The binder covers a surface built mostly of β-strands, where exposed backbone edges run alongside hydrophobic side chains and a scattering of charged ones. That surface belongs to a fibronectin type III-like domain-containing protein from Veronia nyctiphanis, and the sequence here may be just one domain of it.

Target sequence: MDGDEIVQMYVSYPQTVFRAPKDLKGFRRVSIKAGEKVTVSLILNATDLRYYDDKAKQWADEAGEYQIHVGASSRTDDLLIHPLTVQS

The starting design is a 94-residue minibinder: PPPPILLSPDENIFFLVEISRNGPTMVRHMRMFALSGGHVSYYVYKRTSRRRGTRRRERRLTRAEEELFERLAEAEDEEEILEALEELARLLSR

Modelled complex:
């Protein structure tokens, strides 16, 4: 039986600067049949992780440890979580 | 704890996520590619009943893979990105 699924990717920030603790950074809708395996592609652009530095009046990189969360809309408590380090 | 993916501020991470409706979890296998110092860092997450986790691996890229990653690094629009990712997904599905 065919069914639609939304694969979602969130990123949690290191929290060294004040901003939301995490954001949705990508998603893909995919049709998947019962018993089938499907590969879905997602992209995380490092520039989309920047914050605005009010003191420097420019966009800046927050160095530190982030977390990537990947899950599916039908399995909301089944998340893959993986660490990501952004270097400066 | 699994080793972190290392990302420079101007780089991207490309994810190929294998999903299925068979079993208690949907995300079973994920391959992650990050460009670092002119080199692709390759991470594989695998979830099985006996083990789960991520390993950082560095291996020689095939010529086809190298060309696809160059296209991804230089792509300026979504259509180019999606085309390259679809080709990469096919190469890695073997």
């Amino acid at each position: 039986m065919d069914g639609d699924e939304i694969v979602q990717m969130y990123v949690s920030y290191p929290q060294t600067v004040f901003r939301a603790p995490k954001d949705l950074k990508g998603f893909r809708r995919v049709s998947i049949k019962a018993g089938e395996k499907v590969t879905v592609s997602l992209i995380l652009n490092a520039t989309d992780l920047r914050y605005y530095d009010d003191k420097a009046k420019q966009w800046a990189d927050e160095a530190g440890e982030y977390q990537i969360h990947v899950g599916a809309s039908s399995r909301t408590d089944d998340l893959l979580i993986h660490p990501l380090t952004v270097q400066s | 704890p699994p080793p972190p993916i290392l990302l420079s501020p101007d780089e991207n991470i490309f994810f190929l996520v294998e999903i299925s409706r068979n079993g208690p979890t949907m995300v079973r296998h994920m391959r992650m590619f990050a460009l670092s110092g002119g080199h692709v860092s390759y991470y594989v997450y695998k979830r099985t009943s006996r083990r789960r986790g991520t390993r950082r691996r560095e291996r020689r890229l095939t010529r086809a893979e190298e060309e696809l990653f160059e296209r991804l690094a230089e792509a300026e629009d979504e259509e180019e990105i999606l085309e390259a990712l679809e080709e990469l997904a096919r190469l890695l599905s073997r």

All structures and effects on binding here come from computer modelling, not from experiment. In the starting model, the binder's first strand pairs with the target's backbone around Pro83 to Gln87, and its second runs along target Val38 to Leu44. Each trial mutates the baseline, meaning the best design so far.

The first trial, P9F, replaces a binder loop proline that rests on target Asp61 and Gln87. Predicted binding is essentially unchanged, and the baseline stays. The phenylalanine also reaches target Ala63, Val86 and Ser88 and makes a backbone hydrogen bond with Gln87, but a few contacts disappear elsewhere. Touching more residues need not make a better design.

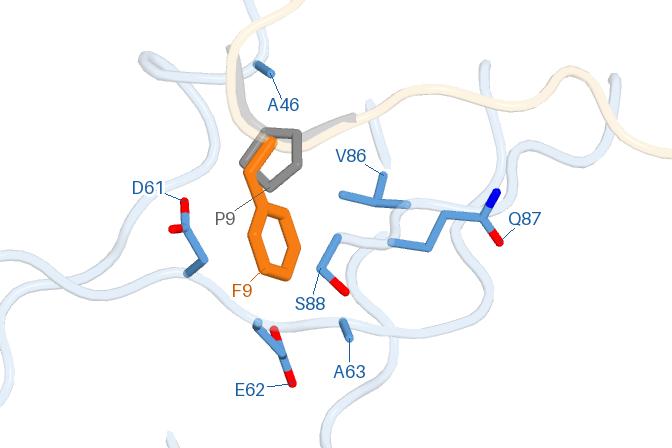
P9F near target Asp61, Ala63 and Gln87, with the old side chain in gray, the new one in orange and target residues in blue. Each close-up shows one of several predicted models, with close polar atoms joined by dashes; the text counts only contacts that most of the models share.

E11R reverses the charge of binder Glu11, a loop residue whose backbone hydrogen-bonds to target Ala46. The result is a large predicted loss. The model cannot place this variant on the target with confidence, so there are no contacts to explain why.

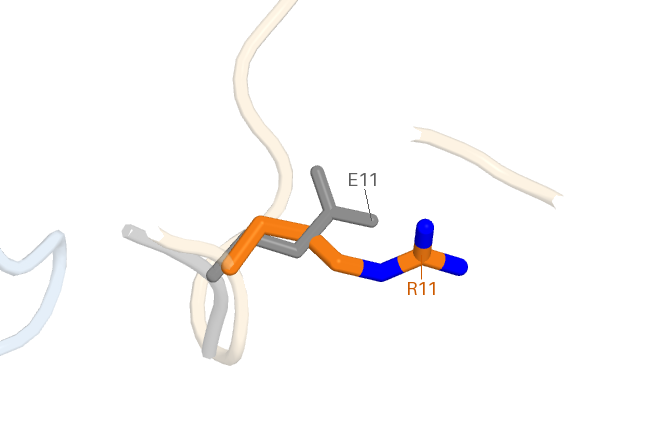
E11R, with no target residue close enough to be drawn.

R21F/L82K alters two binder positions. Arg21, on the second strand, forms a salt bridge with target Glu5 and leans on Ile32, while the helical Leu82 has no steady contact. The pair is predicted to weaken binding. Phe21 lies against target Glu5, Ile32 and Ala72, and Lys82 makes no lasting contact. Losing the salt bridge is a plausible cause, though the two mutations are not separated.

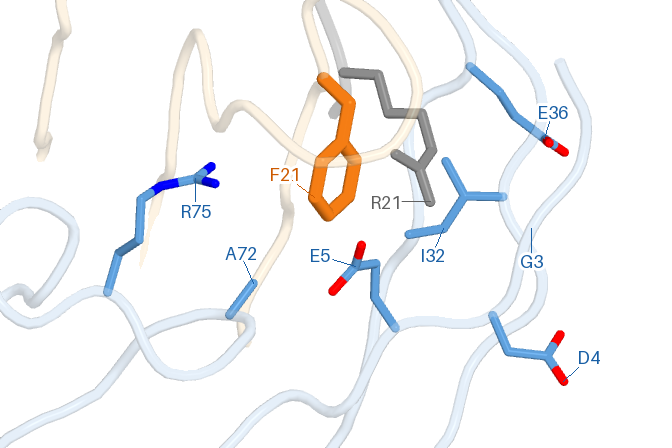
R21F beside target Glu5, Ile32 and Ala72.

On the same strand, E18L replaces binder Glu18, which lies against target Lys37. This mutation is expected to hurt. The leucine only grazes target Val38 and Thr39, the binder shifts, and its Arg21 loses the salt bridge to Glu5. An acid may suit the neighborhood of a lysine better than a hydrocarbon does.

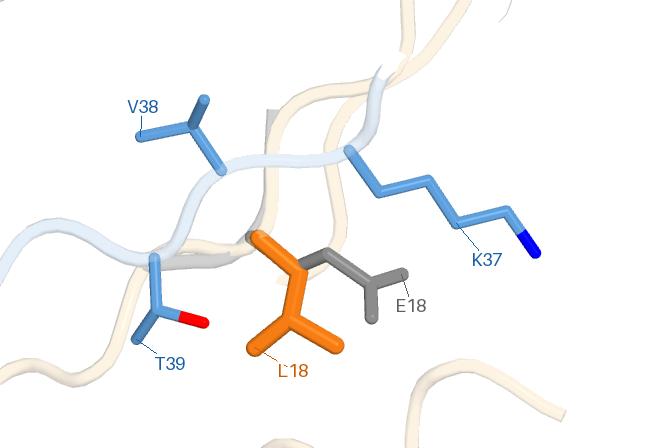
E18L with target Lys37, Val38 and Thr39.

F15W/G23Q enlarges binder Phe15, which sits among target Met9, Leu42, Leu44 and Ile68, and adds a side chain at loop residue Gly23, which has no regular target contact. By the model, this variant is far less likely to bind, and no reliable arrangement of the complex emerges. Tryptophan may be too bulky for the site, or the loop may need glycine's flexibility.

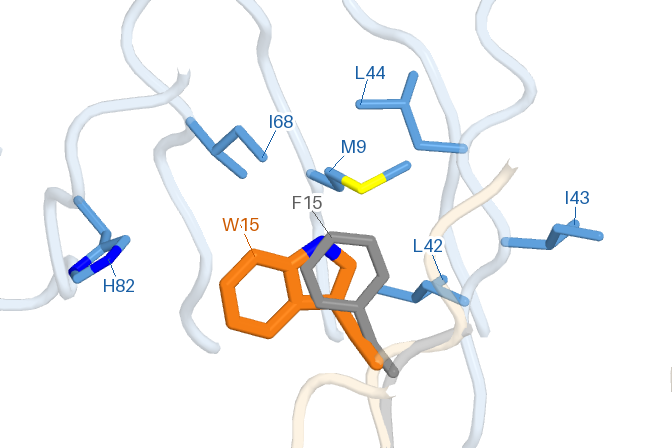
F15W among target Met9, Leu42, Leu44 and Ile68.

M30V shortens a methionine on the binder's third strand that contacts target Val70 and Leu80. It brings a predicted gain and becomes the baseline. The valine keeps only Leu80, but binder Val17 now meets target Val7, and binder Arg21 hydrogen-bonds to the backbone of target Met1 and Gly3. Valine favors β-strands, and its compact shape may let neighboring residues settle against the target.

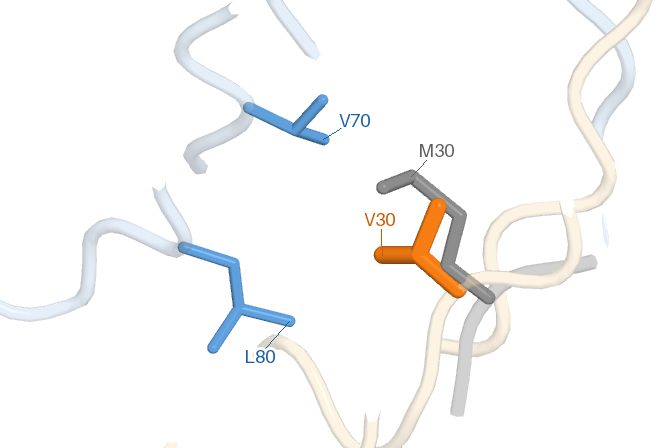
M30V next to target Val70 and Leu80.

F15Y adds a hydroxyl to binder Phe15 in its cluster of target Met9, Leu42, Leu44 and Ile68. The mutation is predicted to destabilize the complex severely. Tyrosine keeps the backbone bond to Leu42 and even gains a hydrogen bond to target His82, but it loses Leu44. One new bond probably cannot repay the cost of fitting a polar group into this snug, greasy site.

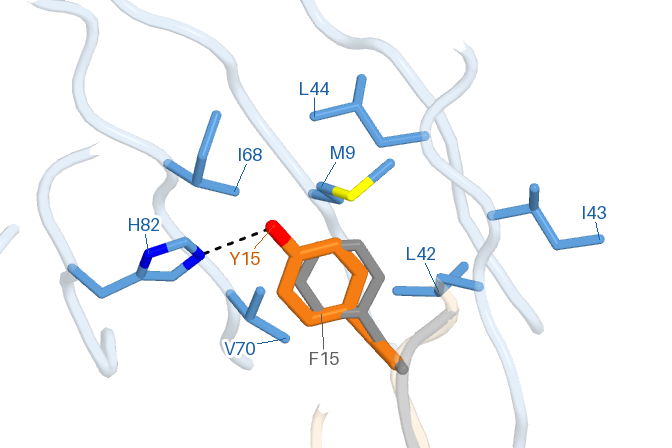
F15Y with target Met9, Leu42, Leu44, Ile68 and His82.

E18W puts a large aromatic in place of binder Glu18, beside target Lys37. The predicted loss is large. Tryptophan contacts Lys37 and Thr39 and hydrogen-bonds to the latter, so the contacts alone do not explain the result. As with leucine, removing the negative charge may be the problem.

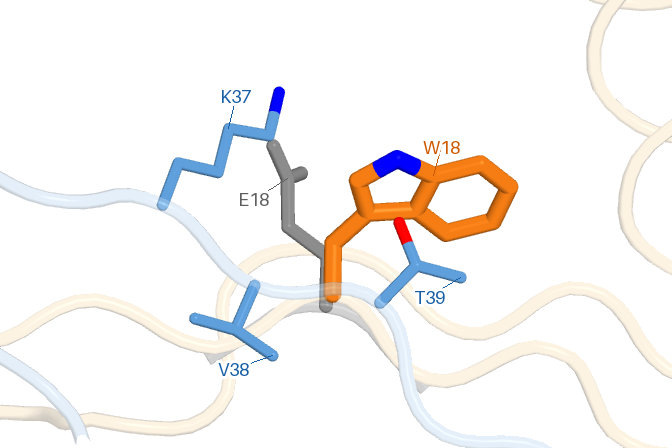
E18W against target Lys37 and Thr39.

At the start of the binder's second strand, N12F replaces an asparagine touching target Ile43 and Asn45. Binding is predicted to weaken. The phenylalanine touches the same two residues, while binder Phe14 loses Ile43 and binder Glu78 loses a salt bridge to target Arg28. The ring may crowd its neighbor, and it offers Asn45 no hydrogen-bonding partner.

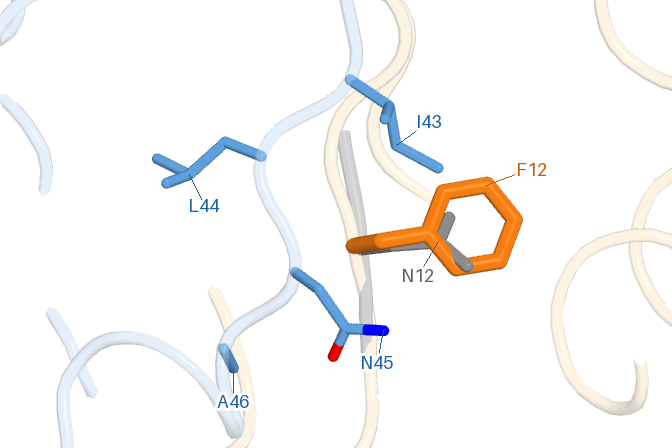
N12F alongside target Ile43 and Asn45.

E78V changes that glutamate, on the binder's second helix, which pairs with target Arg28 and hydrogen-bonds to Ser41. The outcome is a predicted loss. Valine still touches Arg28 but can make neither polar interaction, which suggests that this spot needs a hydrogen-bonding side chain.

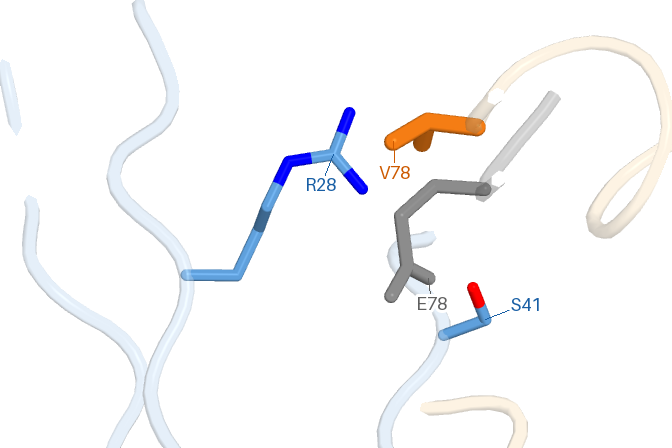
E78V near target Arg28 and Ser41.

N12R/I19L changes both ends of the binder's second strand. Asn12 touches target Ile43 and Asn45, and Ile19 nestles against target Val7, Ile32 and Val38. Together the mutations are predicted to strengthen binding, and both are carried forward. Arg12 keeps the same partners, and Leu19 keeps Val7, Ile32 and the backbone bond to Val38. Binder Arg21 gains backbone hydrogen bonds with target Gly35 and Glu36. This longer strand pairing could explain the gain, though neither mutation can be credited alone.

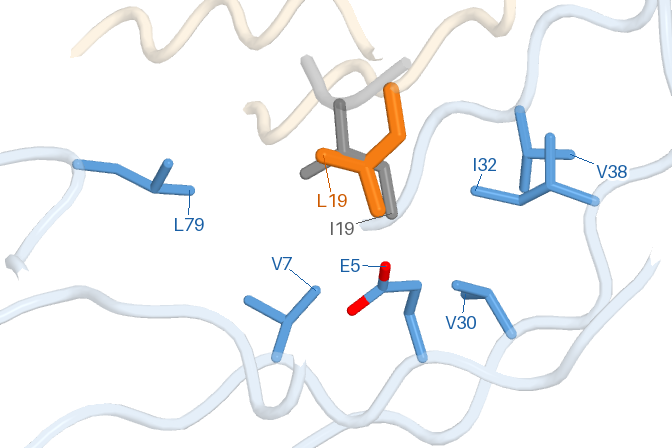
I19L among target Val7, Ile32 and Val38.

I5L swaps isomers on the binder's first strand, where Ile5 contacts target His82 and Leu84 and bonds to the backbone of Pro83 and Thr85. Binding is predicted to weaken sharply. Leucine retains the backbone bonds and His82 but loses Leu84. Isoleucine's branch close to the backbone probably both fills that space and steadies the strand.

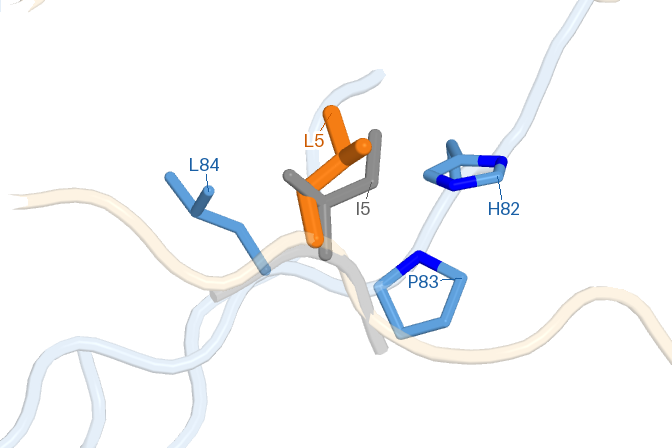
I5L with target His82, Pro83 and Leu84.

F15I/R28V replaces binder Phe15, now contacting target Met9, Leu42, Ile68, Val70 and Leu80, along with binder Arg28, a third-strand residue that just brushes target Leu79. The pair gives a large predicted loss. Ile15 no longer reaches Met9 or Leu80, and binder Val28 merely skims target Ala72. An underfilled hydrophobic site is the likelier explanation, although the second mutation may contribute.

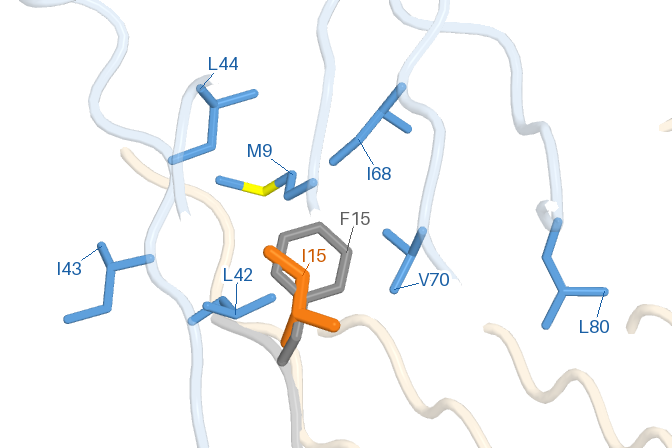
F15I amid target Met9, Leu42, Ile68, Val70 and Leu80.

In L7M/Y43Q, the binder gives up Leu7, which contacts target Ala46 and Leu84 from the first strand, and Tyr43, which rests on target His82 from the fourth. The model makes this design much less likely to bind. Met7 adds contacts with target Leu44 and Val86, whereas Gln43 hardly reaches His82. Losing the aromatic contact or introducing a more flexible side chain could be responsible.

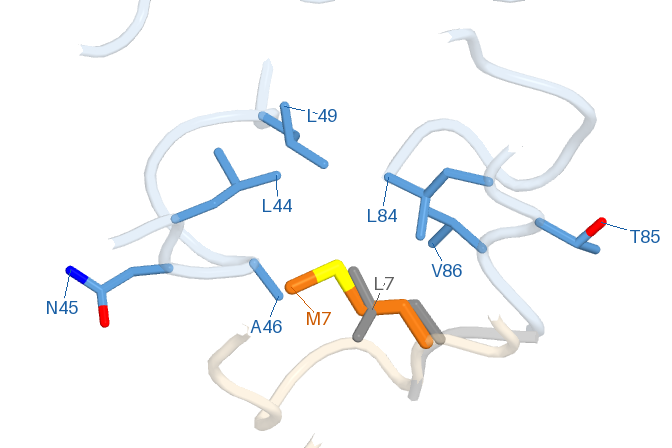
L7M near target Leu44, Ala46, Leu84 and Val86.

E78H revisits binder Glu78, with its salt bridge to target Arg28 and hydrogen bonds to Ser41. The mutation is predicted to stabilize the complex, and it joins the baseline. Histidine hydrogen-bonds to both residues and lies against them and target Val40. Taken with the valine result, this suggests that hydrogen bonding and close packing matter more here than negative charge.

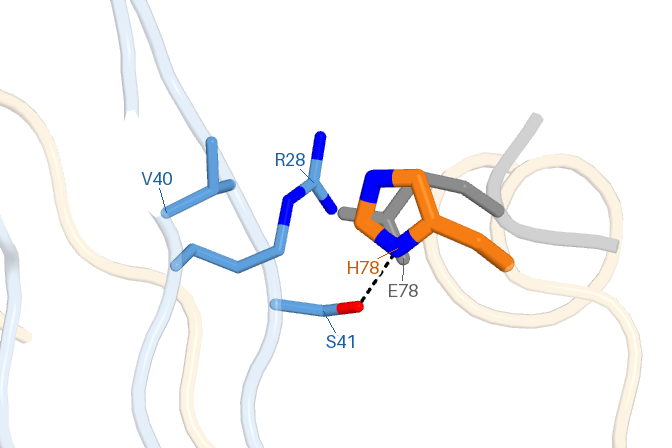
E78H with target Arg28, Val40 and Ser41.

F14Y/T54L combines mutations at binder Phe14, which lies on target Ile43, and Thr54, a fifth-strand residue with no steady contact in this baseline. The combination is expected to help, so both are kept. Tyr14 stays on Ile43 and Leu54 makes no persistent contact. Elsewhere, binder Leu7 gains a backbone bond with target Gln87, and binder His78 gains one to the backbone of Ser41. The benefit may be indirect, and its source is unresolved.

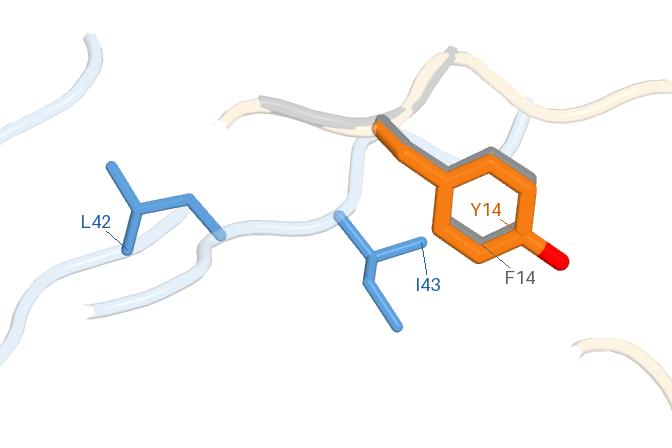
F14Y beside target Leu42 and Ile43.

E18A/L19A trims two neighbors in the binder. Glu18 now only brushes target Lys37, Val38 and Thr39, while Leu19 contacts target Glu5, Val7 and Val30. The double mutation is predicted to weaken binding. Ala18 remains at the margin, and Ala19 keeps only its backbone bond to Val38. Binder Arg21 also loses its pairing with target Gly35 and Glu36. The leucine may anchor this end of the strand, though the lost charge could matter too.

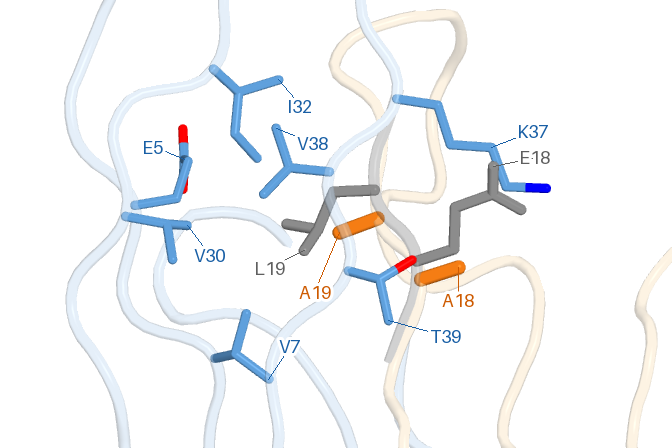
E18A/L19A with target Glu5, Val7, Val30, Lys37, Val38 and Thr39.

P9H returns to binder Pro9, now resting on target Gln87 and Ser88. Predicted binding stays about the same, and the baseline is retained. Histidine makes only glancing contact with target Ala46 and Gln87. With phenylalanine also neutral, this loop position seems to contribute little through its side chain.

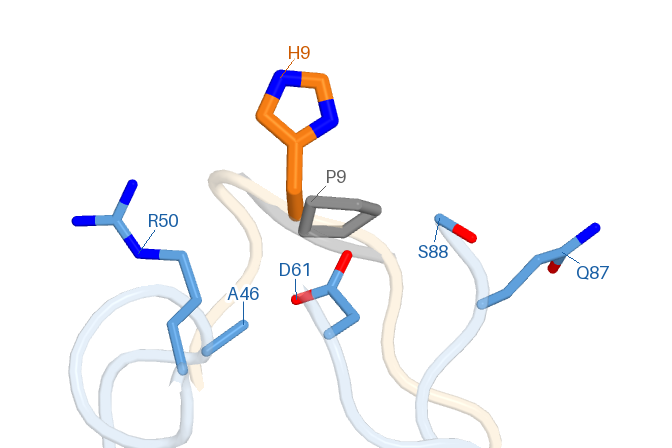
P9H near target Ala46, Gln87 and Ser88.

The best design overall carries N12R/F14Y/I19L/M30V/T54L/E78H. It shows a large predicted gain over the start, and the model is confident in its interface.

Final sequence: PPPPILLSPDERIYFLVELSRNGPTMVRHVRMFALSGGHVSYYVYKRTSRRRGLRRRERRLTRAEEELFERLAEAEDHEEILEALEELARLLSR

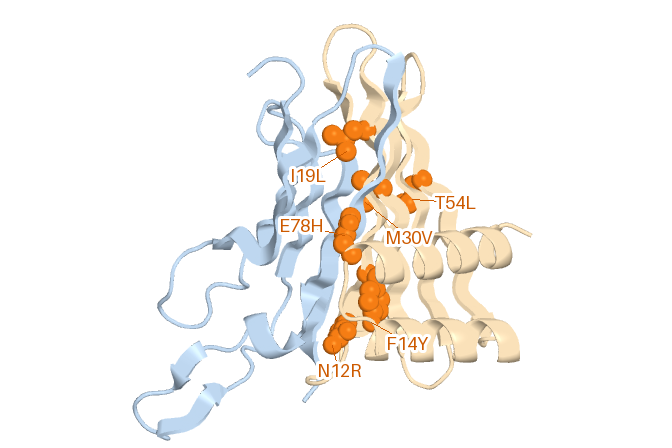
The final complex, with the target in pale blue, the binder in pale orange and side chains that differ from the start as orange spheres.

For this target, the predictions favor a binder that pairs with two backbone edges, one from Pro83 to Gln87 and the other from Gly35 to Leu44, and fits hydrophobic side chains between them. Binder position 15 prefers phenylalanine against target Met9, Leu42, Ile68, Val70 and Leu80. Position 5 wants isoleucine against target Leu84, position 19 a substantial aliphatic residue such as leucine near target Val7, and position 30 a compact valine by target Leu80. Binder Leu7 and Tyr43 are worth keeping, although they are only changed together.

Around that core, the predictions favor polar side chains: histidine at binder position 78 for target Arg28 and Ser41, glutamate at 18 near target Lys37 and, on the evidence of paired mutations, arginine at 12 and 21. Position 9 tolerates both replacements tried. The changes to avoid are arginine at 11, leucine at 5, a hydroxyl and probably any marked change in size at 15, and hydrophobic replacements at 12, 18 or 78, even when they add contacts.